# Side-chain swaps in a nanobody against a clostridial nuclease

The target was a nuclease from Clostridia.

Target sequence: MKDIPLESNIQKDILKYLKSRNDCWFFKAHSGSSYSSKGTPDIIGHYRGLFVGFEVKRPKVGVLSDLQANTIRKINTTGGRAYIVTSVEEVKEILENVG

Starting nanobody, numbered sequentially rather than by an antibody scheme: EVQLQASGGGLVQAGGSLRLSCAASGRTGIIQAMAWFRQAPGKEREFVTAIRLIGNTTSYTDSVKGRFTISRDNAKNTVYLEMNSLKPEDTAVYYCATSVAVGLNVSLRESDYDYWGQGTQVTVSS

Predicted starting complex, target first:
Amino acid sequence: MKDIPLESNIQKDILKYLKSRNDCWFFKAHSGSSYSSKGTPDIIGHYRGLFVGFEVKRPKVGVLSDLQANTIRKINTTGGRAYIVTSVEEVKEILENVG
Amino acid sequence: EVQLQASGGGLVQAGGSLRLSCAASGRTGIIQAMAWFRQAPGKEREFVTAIRLIGNTTSYTDSVKGRFTISRDNAKNTVYLEMNSLKPEDTAVYYCATSVAVGLNVSLRESDYDYWGQGTQVTVSS
Repeated sequence: MKDIPLESNIQKDILKYLKSRNDCWFFKAHSGSSYSSKGTPDIIGHYRGLFVGFEVKRPKVGVLSDLQANTIRKINTTGGRAYIVTSVEEVKEILENVG
Repeated sequence: EVQLQASGGGLVQAGGSLRLSCAASGRTGIIQAMAWFRQAPGKEREFVTAIRLIGNTTSYTDSVKGRFTISRDNAKNTVYLEMNSLKPEDTAVYYCATSVAVGLNVSLRESDYDYWGQGTQVTVSS
């Protein structure tokens, strides 16, 4: 039986894929400070000039908090895009259908 | 804003079939899940089924499993509800709804859905 991948491994794979493209720029949104904007998606950047955030969750076991959901909602209703993803494959699907 | 138009309701005898459609227009690029809810006379609106657009994960309330199928048109912002083996208990106004923020398992809660259609009546006669 396969283990469900760790969220950090999924994030790493997604960032590797995004860095391989020539039409986007993304980074891991992480603060070393005591406080940061809570609910911010794990990976943020742009795709062809559009702000995009990816909230990464482990398949089957990942839970989306209300704070994360509200932040995703705010991004999506104000001109950006934010998505919950569990794999590089889902990121590829999203980028194929954006715009 | 997202506008939703539900259609396909009608009168059908028990054991029959109907196909409902929900077409989305407007800012459809923000939609992440689409769902069907229903409200029978004198009852609270209840979850029927939903589909997460990334990955096509579906969920169904127990009373419709095996009889109802949610699907989507990949080329359009439309979801369908194929309703088979209809029972008088399925009589209700069927509403489609969309969410712009949904977890891995599509949500059963009405409060997680941001935009709602007007509904379409399904009546199943005995």

No binding was measured here; every structure and outcome is a computed prediction.

## R52S and L104R

When R52S and L104R were introduced into the starting nanobody, predicted binding weakened. Binder R52, in CDR2, had formed a salt bridge with target E90 and a hydrogen bond to the backbone of target I84, and serine kept neither. In CDR3, L104 had rested against target P59, G62, I84 and T86, whereas arginine paired with E90 instead. Binder I54 also lost contact with target E93. The new salt bridge apparently could not repay these losses, and the starting design remained the template, the best design so far.

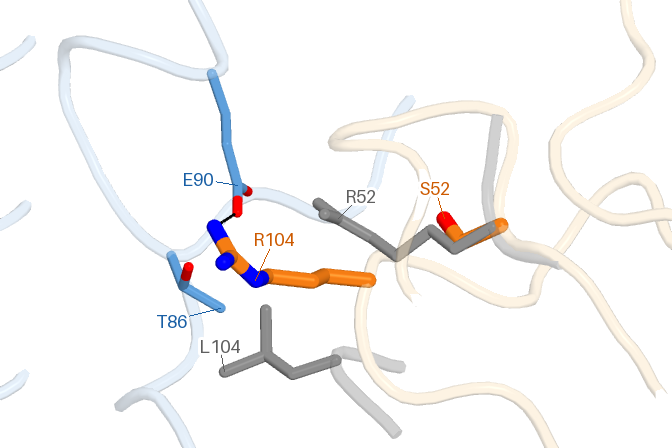
L104R and R52S near target T86 and E90, with the old binder laid onto the new pose, old side chains in gray, new ones in orange and target residues in blue. The close-ups each come from a single predicted structure, whose polar contacts are dashed; the discussion ignores those that don't recur across predictions.

## R27K and L104Y

R27K and L104Y in the binder were predicted to raise affinity for the target. In CDR1, lysine gave up the hydrogen bond from R27 to the backbone of target T77, but may have eased repulsion from the nearby target R81. Y104 lay against target P59, K60 and T86, and binder N105 gained a hydrogen bond to the K60 backbone. An aromatic ring plausibly suits the nonpolar surfaces of proline and the lysine stem, although neither swap was tested alone. Both were carried into the template.

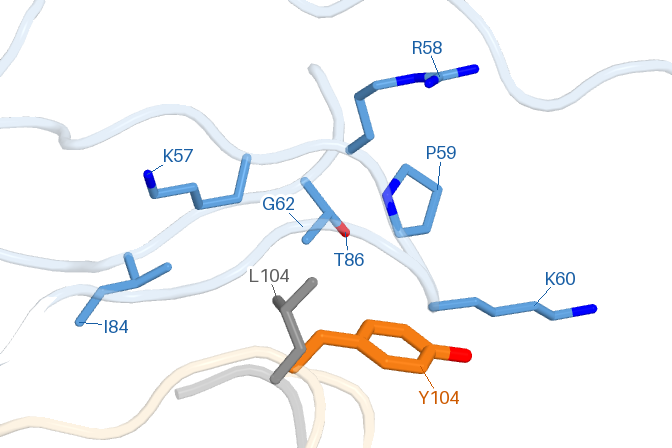
L104Y beside target residues including P59, K60 and T86.

## I30V and Y115K

With I30V and Y115K, modelled binding deteriorated relative to the template. Valine at CDR1 position 30 still met target N76 and R81, though with one carbon fewer to bury. In CDR3, Y115 had grazed target T77, while lysine found no stable partner. Binder V100 gained packing against target N76. The loss of nonpolar surface at either swapped position may have been responsible, and neither swap was kept.

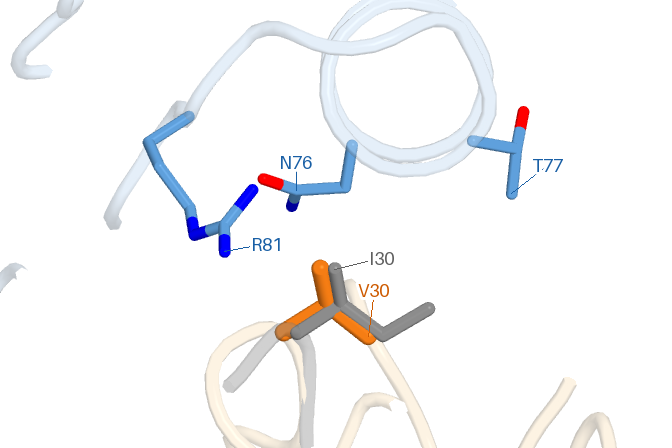
I30V with target N76, T77 and R81.

## G29V and Y104F

The next mutant carried G29V and Y104F, and its predicted affinity fell sharply. In CDR1, a glancing contact between G29 and target R81 gave way to one between valine and target N76. Phenylalanine retained the tyrosine's partners, target P59, K60 and T86. Binder I30, Q32 and R72 even gained interactions with target Y83, I84 and E93, respectively, so the contacts did not explain the drop. Glycine's backbone freedom or the tyrosine hydroxyl may have mattered. The template stood.

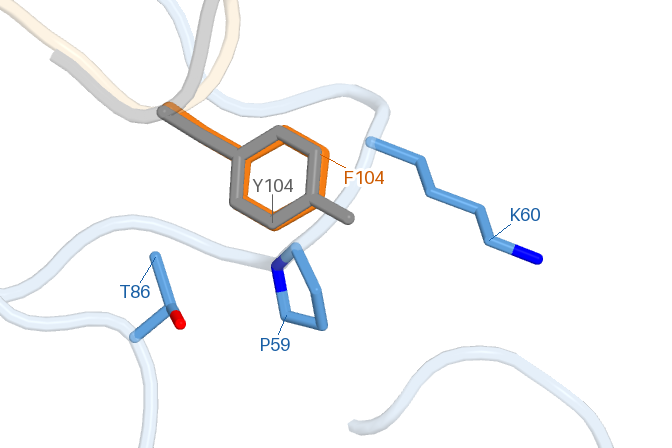
Y104F with target P59, K60 and T86.

## G29Y and D114H

Against the target, the G29Y and D114H mutant was predicted to perform worse than the template. Tyrosine made fuller contact with target R81 than glycine had. In CDR3, histidine still touched target R73 but lacked the salt bridge made by D114, and binder D112 lost its backbone hydrogen bond to the same arginine. Mostly neutral histidine is a poor substitute for a carboxylate, although replacing G29 could also have contributed. Both swaps were dropped.

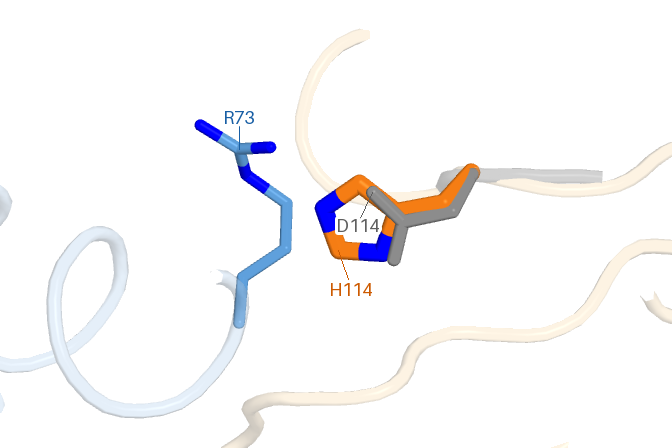
D114H beside target R73.

## I30H

When I30H alone was introduced into the template, computed binding weakened. Histidine contacted target N76 and R81 just as isoleucine had, so no lost partner accounted for the result. A polar, flat ring may fit the hydrocarbon stem of that arginine less well than a branched aliphatic chain does. Isoleucine was retained.

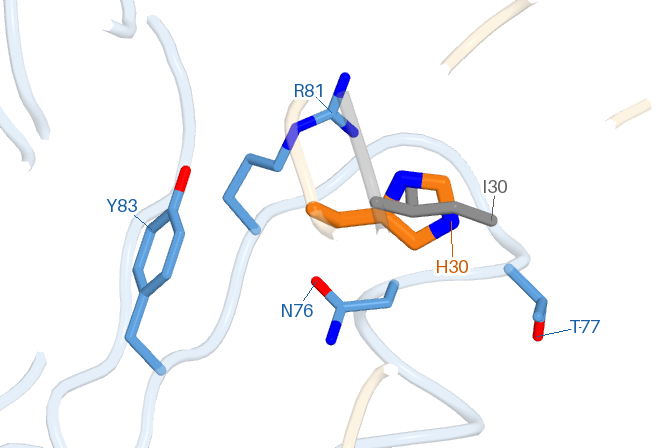
I30H among target N76, T77, R81 and Y83.

## R52Y

R52Y in the binder was predicted to lower affinity greatly. Tyrosine preserved the hydrogen bond to the backbone of target I84 but could not form the salt bridge with target E90. Binder N105 also lost its hydrogen bond to the backbone of target K60. This single swap suggested that the site favored a positive charge, and that a bulky hydrogen-bond donor was no replacement. The template kept R52.

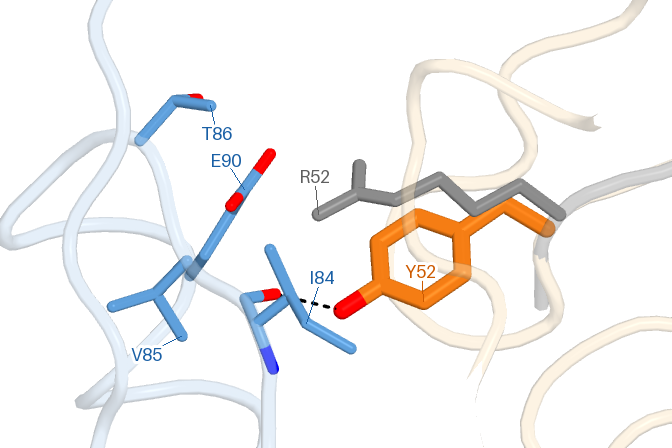
R52Y with target I84, V85, T86 and E90.

## V102L

With V102L, predicted binding fell below that of the template. Both side chains at this CDR3 position only brushed target L64 and I84, so the extra carbon bought no closer packing. Binder Q32 gained a hydrogen bond to the backbone of target I84. The contacts left the decline unexplained, and the swap was discarded.

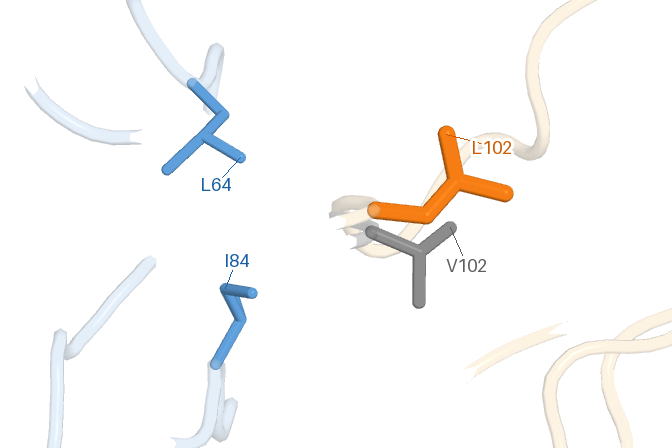
V102L near target L64 and I84.

## S99Q and V100I

S99Q and V100I were made together in CDR3, and predicted affinity improved. S99 had been in marginal contact with target R73, while glutamine had no lasting contact with the target. Isoleucine, like valine, leaned on target R73 and hydrogen-bonded through its backbone to target N76. Binder N105 lost its bond to the backbone of target K60. The larger aliphatic group may have covered the arginine stem better, but the contacts did not establish which swap helped. This mutant became the template.

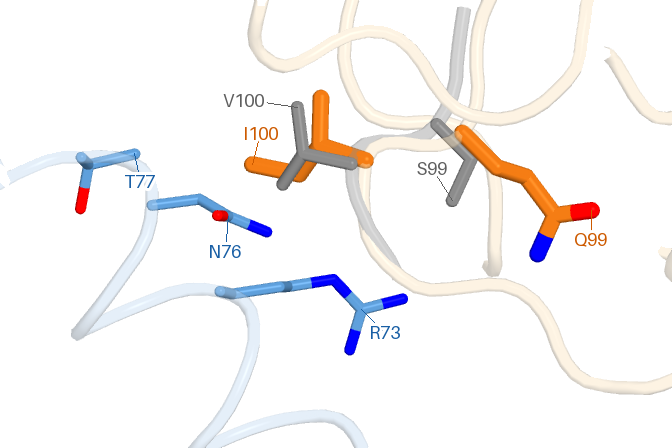
V100I and S99Q with target R73, N76 and T77.

## I54G and D114E

The I54G and D114E mutant performed far worse than the template in predicted binding. In CDR2, I54 had been seated against target E90 and I94, whereas glycine only skimmed target E90 and E93. Glutamate at 114 preserved the salt bridge with target R73, but binder D112 lost its backbone hydrogen bond to that residue, and binder Y104 parted from target T86. Removing the isoleucine side chain seemed the likelier cause, though the longer acid may have shifted CDR3. Neither swap was kept.

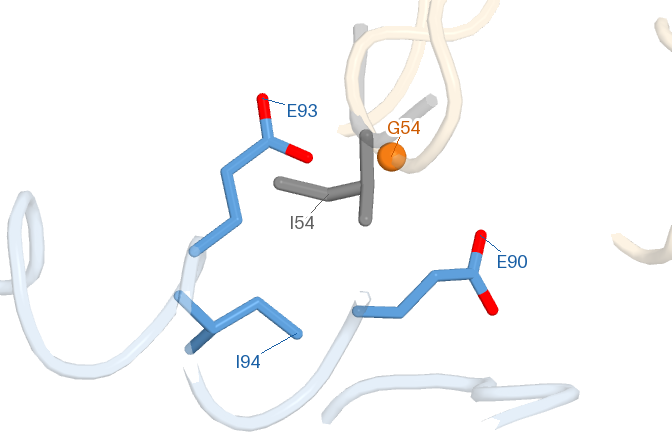
I54G facing target E90, E93 and I94.

## L53M and D112N

When L53M and D112N were placed in the template, modelled binding weakened severely. Methionine, like leucine, made only a faint contact from CDR2 to target E93, and asparagine kept the backbone hydrogen bond from CDR3 to target R73. The contacts thus offered no explanation. Removing a negative charge near that arginine, or altering the internal packing of CDR2, could have been costly. The template was unchanged.

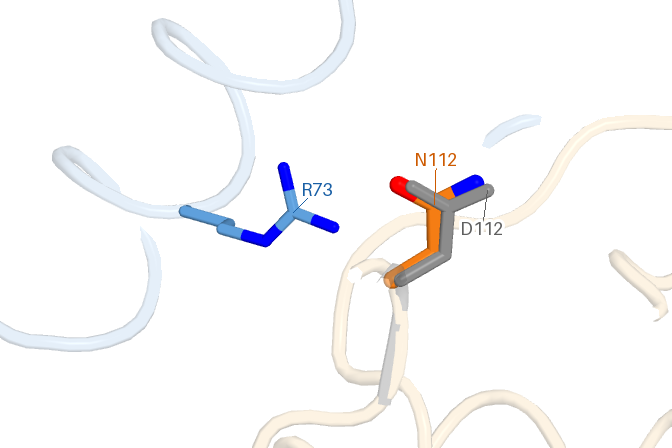
D112N beside target R73.

## R52N

R52N in the binder was predicted to reduce affinity. The short, neutral asparagine held neither target E90 nor the backbone of target I84, and binder G55 lost its backbone hydrogen bond to target E93. Serine, tyrosine and asparagine had all removed the salt bridge from this position, which pointed to a need for arginine's reach and charge. R52 stayed.

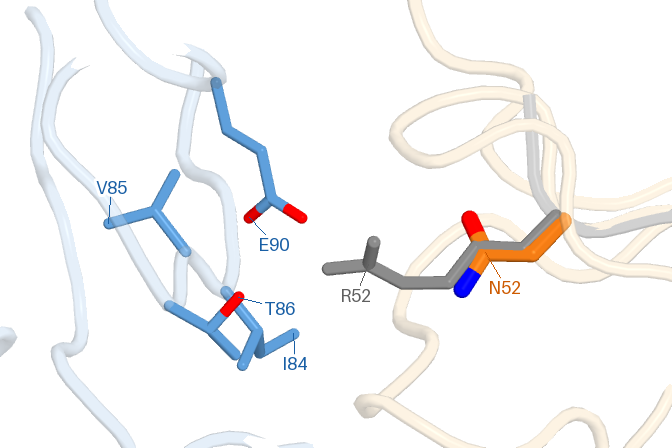
R52N with target I84, V85, T86 and E90.

## K27R and N105E

With K27R and N105E, computed binding held about steady. Binder K27 had lightly touched target residues N76 through G79. Arginine packed against target T77 and hydrogen-bonded to the backbones of N76 and T77, but brought its charge close to target R81. In CDR3, glutamate lost the slight contact between N105 and target K60. Gains and penalties may have cancelled, and the template was retained.

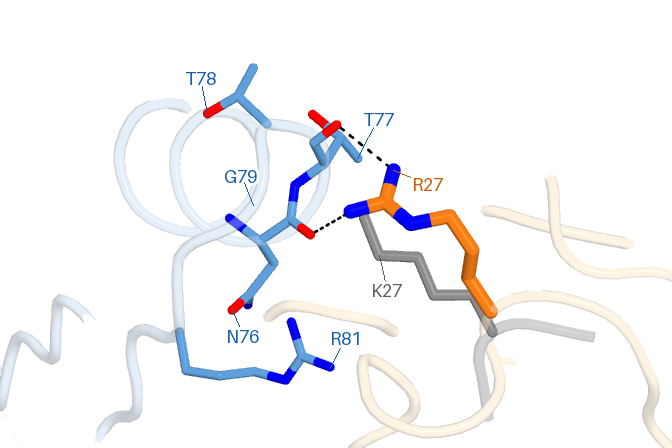
K27R alongside target N76, T77, T78, G79 and R81.

## K27R and I100V

Another mutant combined K27R with I100V, and its predicted affinity dropped steeply. Arginine again bonded to the backbone of target T77 while approaching target R81. Valine kept the isoleucine's contacts with target R73 and N76, and binder A101 gained contact with R73, so little in the contacts signalled such a loss. Because K27R had been tolerated alongside N105E, the smaller side chain at 100 was the more probable cause, though it was not isolated. Both reversions were discarded.

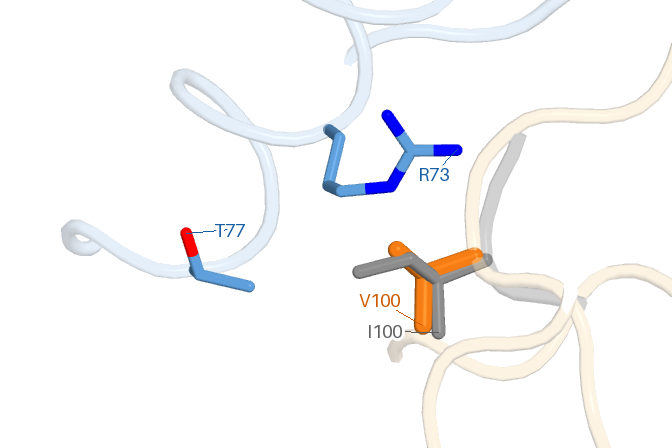
I100V with target R73 and T77.

## K27R and A101V

Against the target, the K27R and A101V mutant was predicted to perform on par with the template. Arginine bonded to the backbones of target N76 and T77, again near the like charge of R81. In CDR3, valine added target R73 to the alanine's partners, target A69 and I72. Binder G29 gained a backbone hydrogen bond to target R81, but binder Y104 lost target T86 and binder D112 lost its bond to target R73. These exchanges appeared to balance, and the template stood.

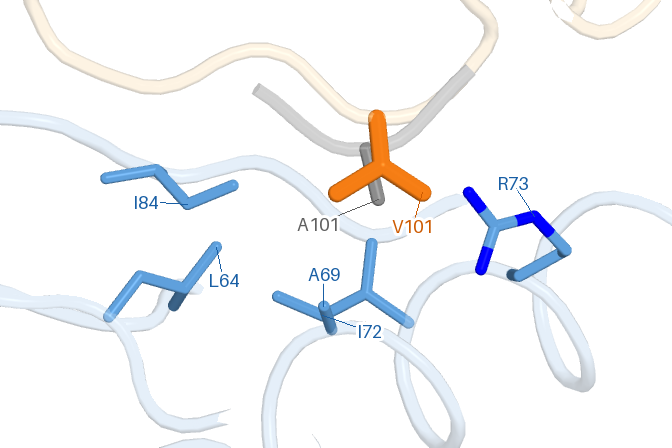
A101V among target L64, A69, I72, R73 and I84.

## G55R

When G55R was introduced into the template, predicted binding improved. This CDR2 position kept its backbone hydrogen bond to target E93, and the new side chain settled against target E90. The target helix here carries E89, E90 and E93, so a positive charge probably complemented the acidic surface, although no new salt bridge was modelled. The swap was carried forward.

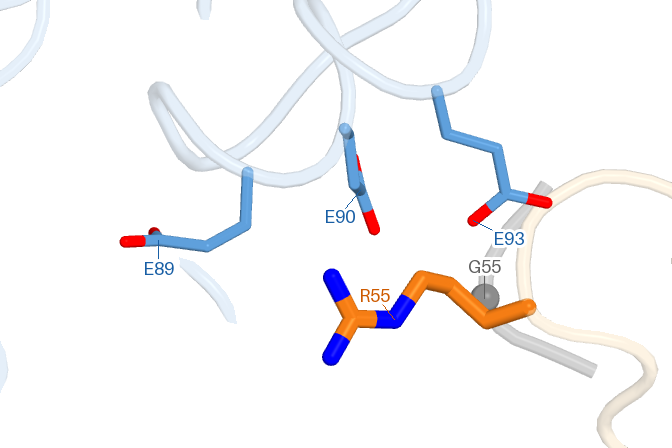
G55R facing target E89, E90 and E93.

## I30T

I30T in the binder was predicted to lower affinity. Threonine stayed against target N76 but no longer reached target R81. Together with the valine and histidine mutants, this suggested that the position favored a side chain both aliphatic and as large as isoleucine. The template kept I30.

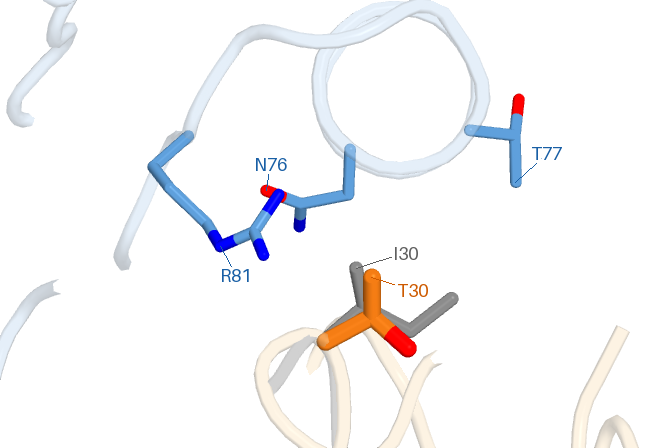
I30T with target N76, T77 and R81.

## Q32W and R55K

With Q32W and R55K, predicted binding deteriorated drastically. In the template, Q32 in CDR1 hydrogen-bonded to the backbone of target A82, and R55 engaged target E90 and E93. The mutant could not be placed reliably on the target, so its contacts were unknown. Tryptophan may have been too bulky to sit beside the target strand, but a cost from the more conservative lysine swap could not be excluded. Neither was adopted.

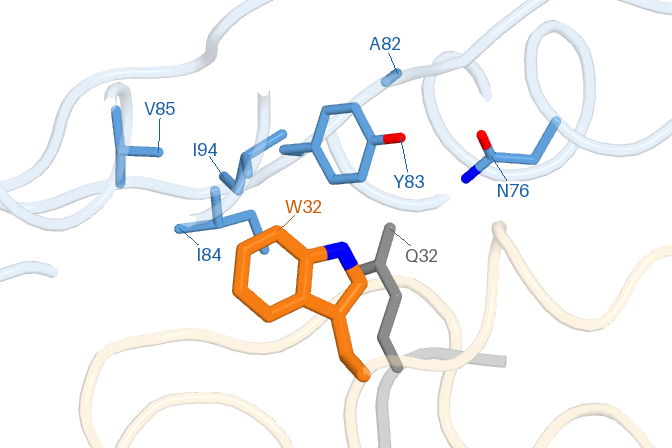
Q32W near target residues including A82, Y83 and I84.

## The design carrying R27K, G55R, S99Q, V100I and L104Y

The best design was the template established by G55R. It was predicted to bind far better than the starting nanobody, and its interface was modelled with confidence.

Final sequence: EVQLQASGGGLVQAGGSLRLSCAASGKTGIIQAMAWFRQAPGKEREFVTAIRLIRNTTSYTDSVKGRFTISRDNAKNTVYLEMNSLKPEDTAVYYCATQIAVGYNVSLRESDYDYWGQGTQVTVSS

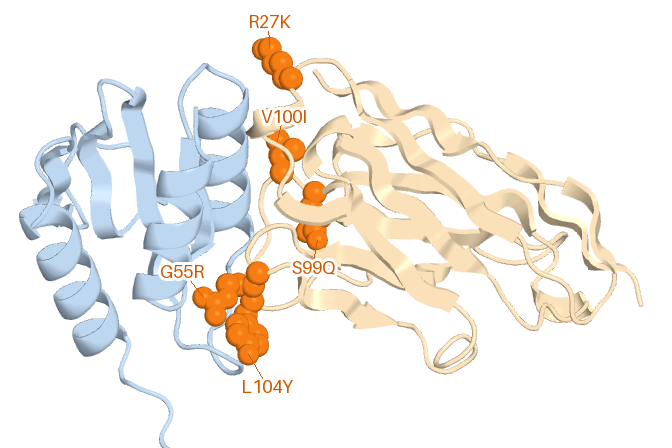
The whole final complex, with the target in pale blue, the binder in pale orange and side chains that differ from the start as orange spheres.

The predictions favored a binder that matched the target's charged patches and set nonpolar side chains beside them. Opposite the acidic helix bearing target E90 and E93, they favored arginine at binder positions 52 and 55, with I54 against target E90 and I94. Around target R73, they favored acidic residues at binder positions 112 and 114 and isoleucine at 100, with the small A101 against target A69 and I72. Binder I30 supplied aliphatic contact with target N76 and R81, and Y104 laid a ring against target P59, K60 and T86. Binder Q32 bonded to the backbone of target A82, while binder R109, never varied, paired with target D66.

Single swaps argued against neutral replacements for binder R52, polar ones for I30 and leucine at 102. Paired swaps cautioned, less directly, against replacing G29, enlarging Q32, shrinking I54 or I100, removing the Y104 hydroxyl, or neutralizing D112 or D114. Added contacts alone were a poor guide, and the predictions favored keeping the charge pairs with target E90 and R73 intact while fitting the side chains around them.